# A nanobody on the loops of an ester cyclase

The surface this nanobody (VHH) covers, on an ester cyclase from Herpetosiphon, is mostly loop, with some strand and helix alongside. All structures and binding outcomes here are predictions, with no experimental measurements behind them.

Target: MSEQITLNRQIVHQFIEQCWNQKNLNRSEQLLSPDYVDHAYQPANQAGLIAILEQLSRSFPDHQQQILQTVAEADRVVVQLRFRATHLGEFRGIAPTGQTVDVAVYRMYRLAQGRIAEHWALFDTAGLFQQLQVSLDGQKACQR

Starting nanobody: EVQLVESGGGLVQAGGSLRLSCVASGIGANLDAMAWYRQPPGNERDWVATIRGGITVYADSVKGRFTVSRDNAKNTLYLQMNSLEPEDTATYYCWDFDKKIWGQGTLVTVSS

Backbone model:
Amino acid sequence: MSEQITLNRQIVHQFIEQCWNQKNLNRSEQLLSPDYVDHAYQPANQAGLIAILEQLSRSFPDHQQQILQTVAEADRVVVQLRFRATHLGEFRGIAPTGQTVDVAVYRMYRLAQGRIAEHWALFDTAGLFQQLQVSLDGQKACQR
Amino acid sequence: EVQLVESGGGLVQAGGSLRLSCVASGIGANLDAMAWYRQPPGNERDWVATIRGGITVYADSVKGRFTVSRDNAKNTLYLQMNSLEPEDTATYYCWDFDKKIWGQGTLVTVSS
């Protein structure tokens, strides 16, 4: 594994911990390129990243993403993550269920000059809503 | 065998305040993961606020006006409602996420 690839893996692992797990935007933004592009969120820049982190923290305030595997080649790092959280606030029109959710996330990062320049993600949204829907069925039956 | 009983509802003028209580009783009663809901007349129950492990989350319609707190020694959950509006008129219920039980409800009427 090249020295650059090793460094790139470490930078991505640092970013996952500082941004997604610690929610420390001041520290984590130092790992981003000034021209950072985020293909997963809207707007496709740091503002979109901030917005999704705020939404997740409001709806799933205890959310954590555990790194399961990392694959790196050239200037790309791909991480397989386990997203775990408790649904304690409204999320996309769904009232909190109190349900603990456990779903997969894959993220790809492109690095340039020792900083994260681009981000892509696949989040198991279908799995998330399936886990929430089971809890909602029980709760709706009691609302009458 | 846990039961939840709400109280503190009543008639209040717009701009006024009320504090609701939800007392949990029975073997295994606790207030670890709780929510407040409200059901306006003729409508579905709407989520109001959640409390778990020191974390509180509020619906946008009540944020800044309502505060959830609890007294674990009394097994009581509170909802402090300030700056009440006619739109806050509803039957208020507490909900236990872990035990999946509702309270009986307490009626709040906010007059203009």

Numbering runs sequentially along each chain, without an antibody scheme. Initially, the binder's CDR2 meets target P61, L88 and G89, and its CDR3 lies against P96, T97 and G98. Framework W47 touches target G89, E90 and P96, while framework Y37 hydrogen-bonds to Q139 and the P96 backbone.

Every mutation is in the binder. Each mutant is built from and compared with the working design, the best so far.

## CDR3 and the target's P96 loop

Does F97W push affinity up or down?

Result: Down, in the prediction. The phenylalanine rests against target P96, T97 and G98, but with tryptophan the binder has no reliable placement. The larger ring may not fit this stretch.

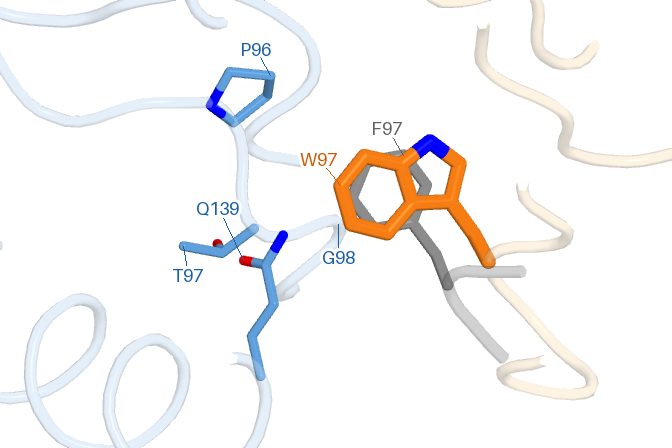
F97W beside target P96, T97, G98 and Q139, with the old side chain gray, the new one orange and target residues blue. In every panel, a dashed line is a polar contact in that particular model; some don't hold up in repeat predictions, and the text doesn't count them.

## CDR2 and the surface around target L88

Should we expect R52T to leave binding intact, or change it?

Result: Predicted binding changes greatly, for the worse. Arginine lies against target L88, and with threonine the binding mode becomes uncertain. A short, neutral side chain may lack the reach or charge this site suits.

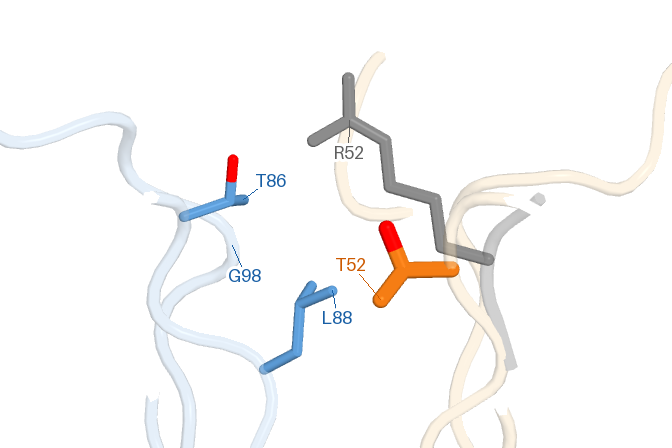
R52T laid onto the earlier pose, near target T86, L88 and G98.

If R52I+V57Y were built, would it beat the working design?

Result: Probably not; it is predicted to fall far short. Both original residues touch target L88, and V57 also meets G89. The mutant finds no dependable position, and either bulk at 57 or the lost arginine could be responsible.

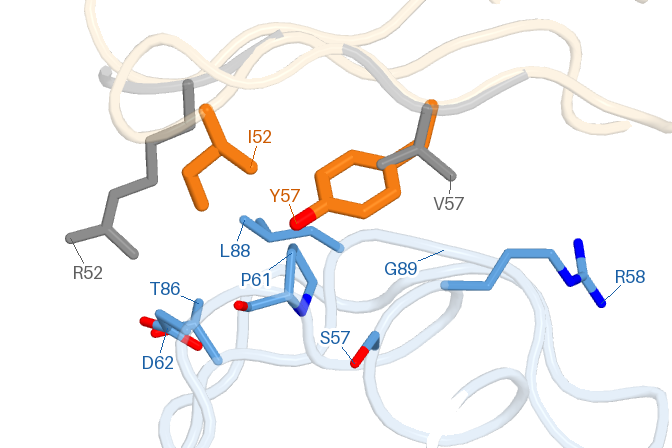
R52I+V57Y laid onto the earlier pose, near target P61, D62, L88 and G89.

Does R52L improve binding, or is it a liability?

Result: It is a large predicted liability. Leucine seems a natural partner for target L88, yet arginine's contact gives way to an unresolved complex. Hydrophobicity alone is apparently not enough.

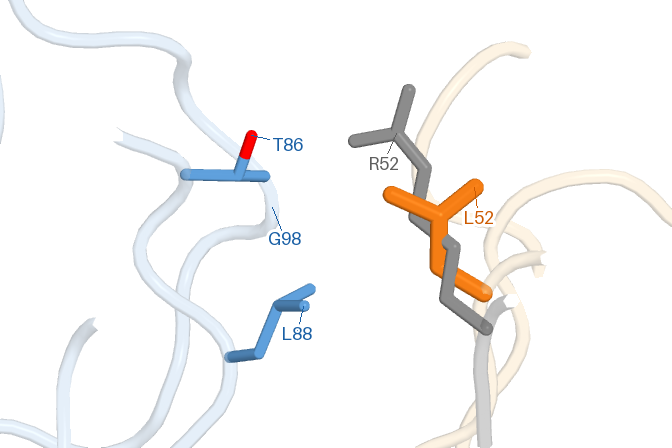
R52L near target T86, L88 and G98.

Which way does V57D+W95F move affinity?

Result: Sharply down, as modelled. Binder V57 touches target L88 and G89, while W95 in CDR3 only grazes Q139. The mutant cannot be placed convincingly. A carboxylate against leucine could be costly, but the smaller ring at 95 may also contribute.

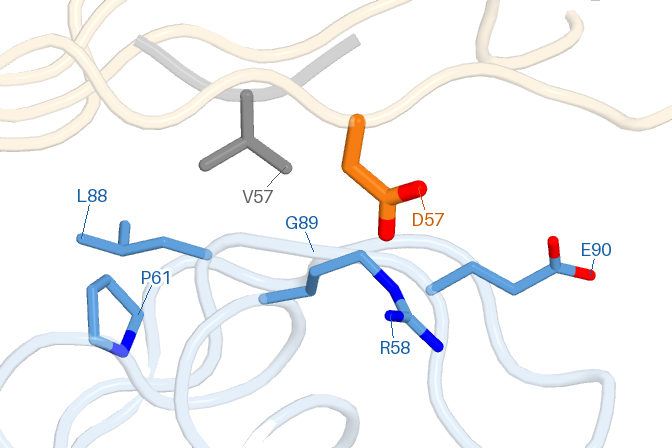
V57D near target P61, L88, G89 and E90.

## Across CDR1 and CDR2

Will N30G+T56L preserve binding or alter it?

Result: It alters predicted binding for the better, and becomes the working design. Neither position holds a lasting target contact, before or after. Elsewhere, binder R52 picks up target T86, and V57 loses G89. The loops may settle differently, but the contacts do not explain the gain or say which mutation supplies it.

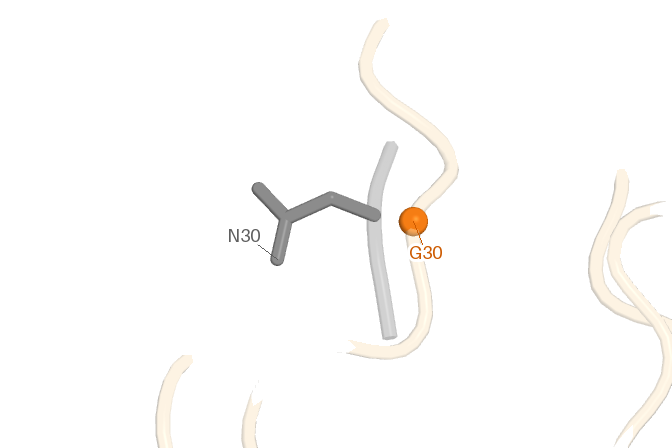
N30G, with no target residue close enough to draw.

Would R52K outperform this working design?

Result: Most likely, yes; predicted binding improves, and K52 is carried forward. In that design arginine touches target T86 and L88 and hydrogen-bonds to the G98 backbone. Lysine keeps only L88, so contacts do not account for the improvement. Its slimmer tip may fit more easily while retaining the positive charge.

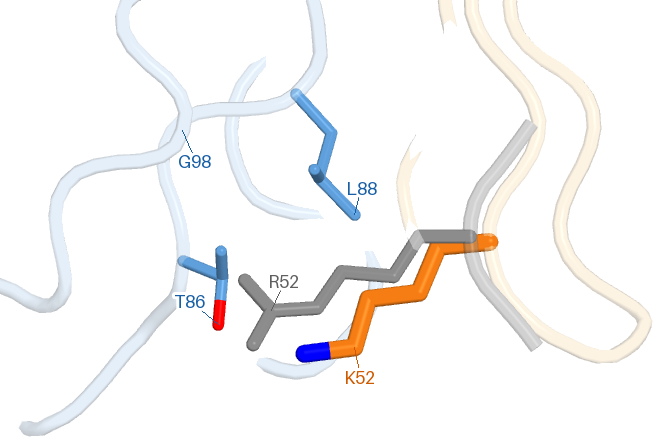
R52K near target T86, L88 and G98.

Is K52R+V57T a help or a liability?

Result: Neither; predicted binding is about equal, and the working design stays. Binder K52 and V57 both touch target L88. In the mutant, arginine hydrogen-bonds to the target's T97 backbone and threonine has no persistent partner. The binder also sits differently, so the tie says little about either swap alone.

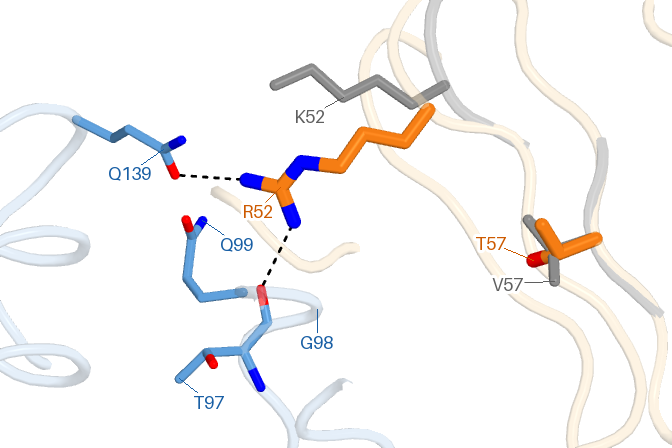
K52R+V57T near target T97, G98, Q99 and Q139, with the old binder laid onto the new pose.

## Contacts with the target's prolines

Does I55V+F97P raise affinity or lower it?

Result: It lowers predicted affinity greatly. Binder I55 contacts target P61 and L88, and F97 covers P96 through G98. With both shrunk, no trustworthy arrangement emerges. Proline also constrains the backbone, though the mutations' effects cannot be separated.

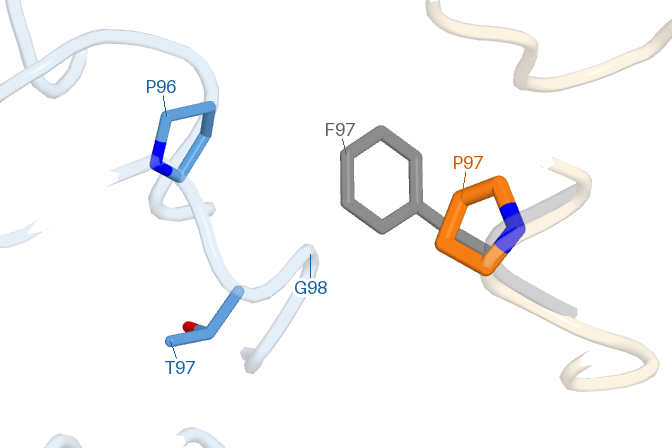
F97P laid onto the earlier pose, near target P96, T97 and G98.

Should binding stay the same with F97L?

Result: No, predicted binding becomes far worse. Leucine only brushes target P96, T97 and G98, where phenylalanine sits snugly, and a new contact between binder Y37 and target A95 does not compensate. Since tryptophan also loses, the site seems to suit a flat ring of phenylalanine's size.

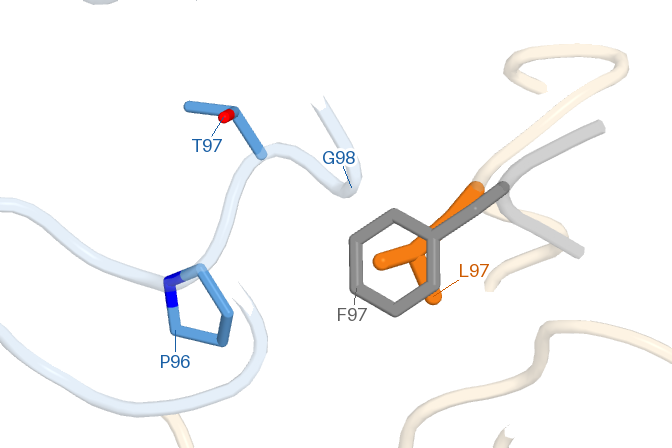
F97L beside target P96, T97 and G98.

## Around the target's T86 and G98 strands

Would an A33I mutant beat the working design?

Result: Most likely, yes; it is predicted to bind better and is kept. Alanine at this CDR1 position has no consistent target contact, whereas isoleucine reaches L88 and G98. Binder K52 also gains a salt bridge with target D62 and a hydrogen bond to T86. The branched hydrocarbon plausibly fills a gap and helps position the lysine.

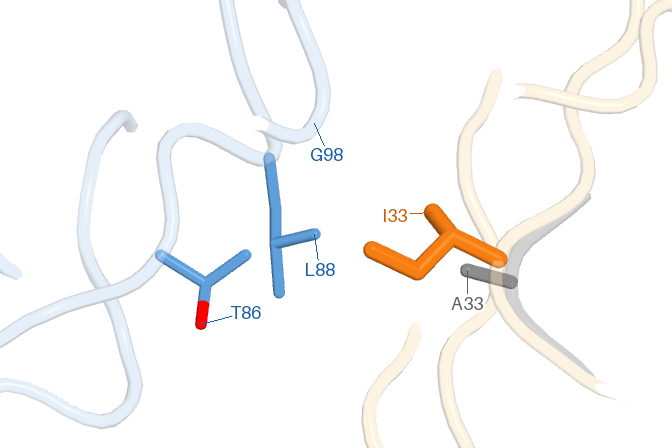
A33I near target T86, L88 and G98.

Does G54D help binding or hinder it?

Result: Neither; it is predicted to be roughly neutral and is not adopted. Neither glycine nor aspartate engages the target from this CDR2 position, so the added charge probably faces solvent.

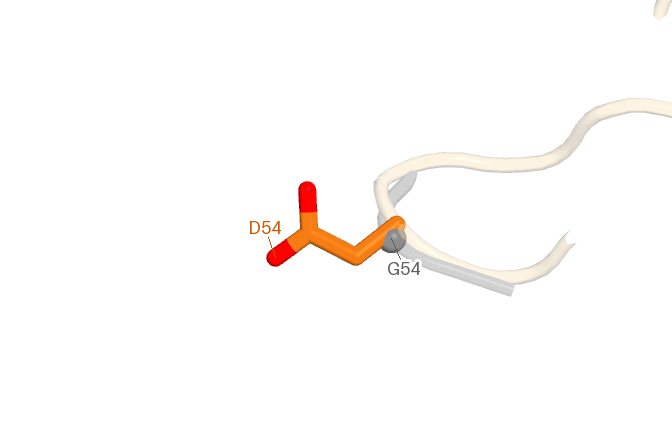
G54D, with no target residue close enough to draw.

Does affinity rise or fall with K52H?

Result: It falls, in the prediction. Histidine keeps the contact with target L88 but loses lysine's salt bridge to D62 and hydrogen bond to T86. Shorter and usually uncharged, it seems a poor substitute for those polar interactions.

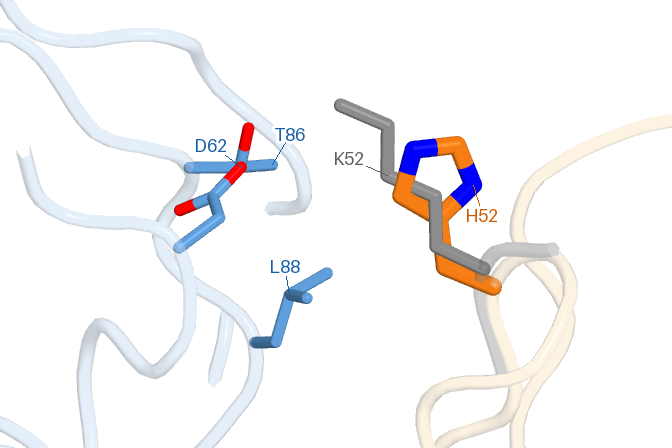
K52H near target D62, T86 and L88.

## Charges in CDR3 and CDR2

Should we expect D98K to change binding?

Result: Predicted binding stays about the same, so D98 remains. Neither residue makes a sustained target contact, which may explain why reversing the charge matters little. Elsewhere, binder W102 gains target Q143, while I33 loses L88.

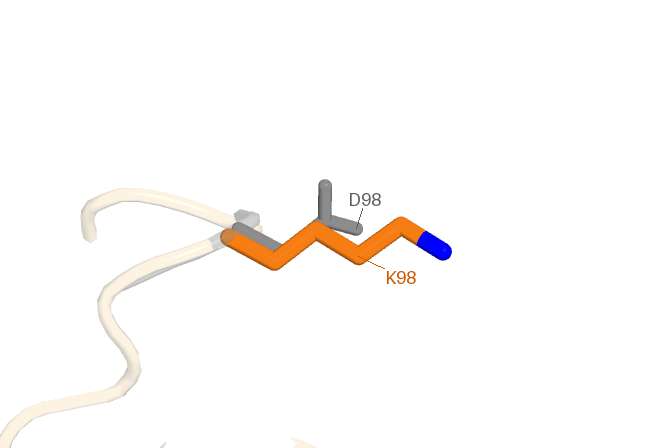
D98K, with no target residue close enough to draw.

Would K52E outdo the working design?

Result: Probably not; predicted binding is weaker. Glutamate still touches target L88, but it loses the T86 hydrogen bond and puts a negative charge near D62, probably turning attraction into repulsion. Binder Y37 regains a hydrogen bond to the target's P96 backbone, without making up the difference.

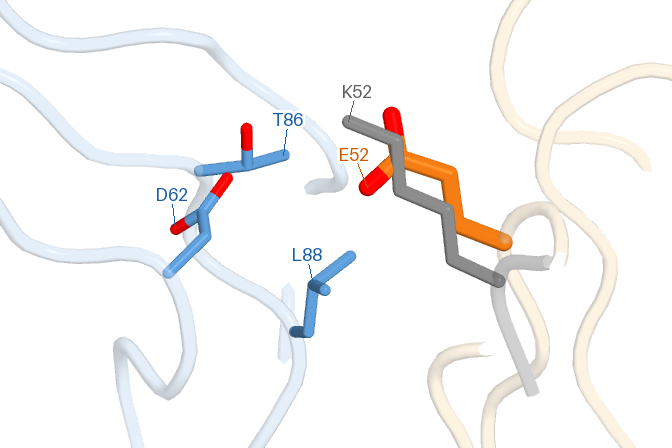
K52E near target D62, T86 and L88.

## What this target wants

The best design carries N30G+A33I+R52K+T56L. It is predicted to bind far better than the starting nanobody, with moderate confidence in the modelled interface.

Final nanobody: EVQLVESGGGLVQAGGSLRLSCVASGIGAGLDIMAWYRQPPGNERDWVATIKGGILVYADSVKGRFTVSRDNAKNTLYLQMNSLEPEDTATYYCWDFDKKIWGQGTLVTVSS

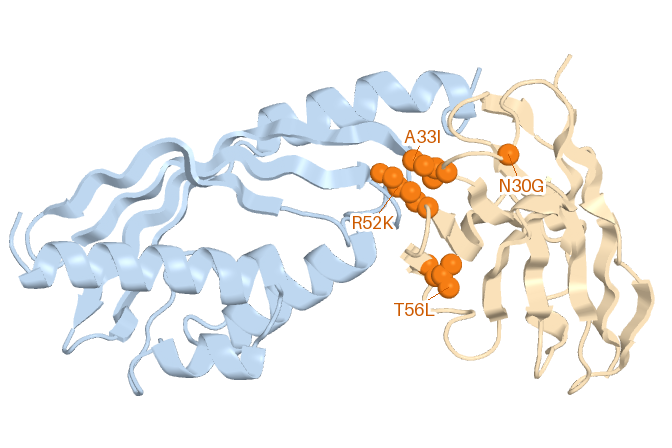
The final complex, target pale blue and binder pale orange, with side chains that differ from the start as orange spheres.

The predictions favor surrounding target L88 with binder I33, T50, K52, I55 and V57, with T50 also hydrogen-bonding to its backbone. Position 33 does better with isoleucine's nonpolar bulk than with alanine. Position 52 suits a long, positive side chain, preferably lysine, which can lie along L88 and reach target D62 and T86. Position 97 suits phenylalanine against target P96 through G98.

Binder W47 covers target G89, E90 and P96, while Y37 and W95 meet Q139. None of these three is mutated alone, nor are I55 and V57, so their preferences remain open. The G30 and L56 pair is favored without a clear contact explanation, and positions 54 and 98 tolerate the charges tried.

The predictions argue against threonine, leucine, histidine or glutamate at 52, and against trading phenylalanine at 97 for either the larger tryptophan or the nonaromatic leucine.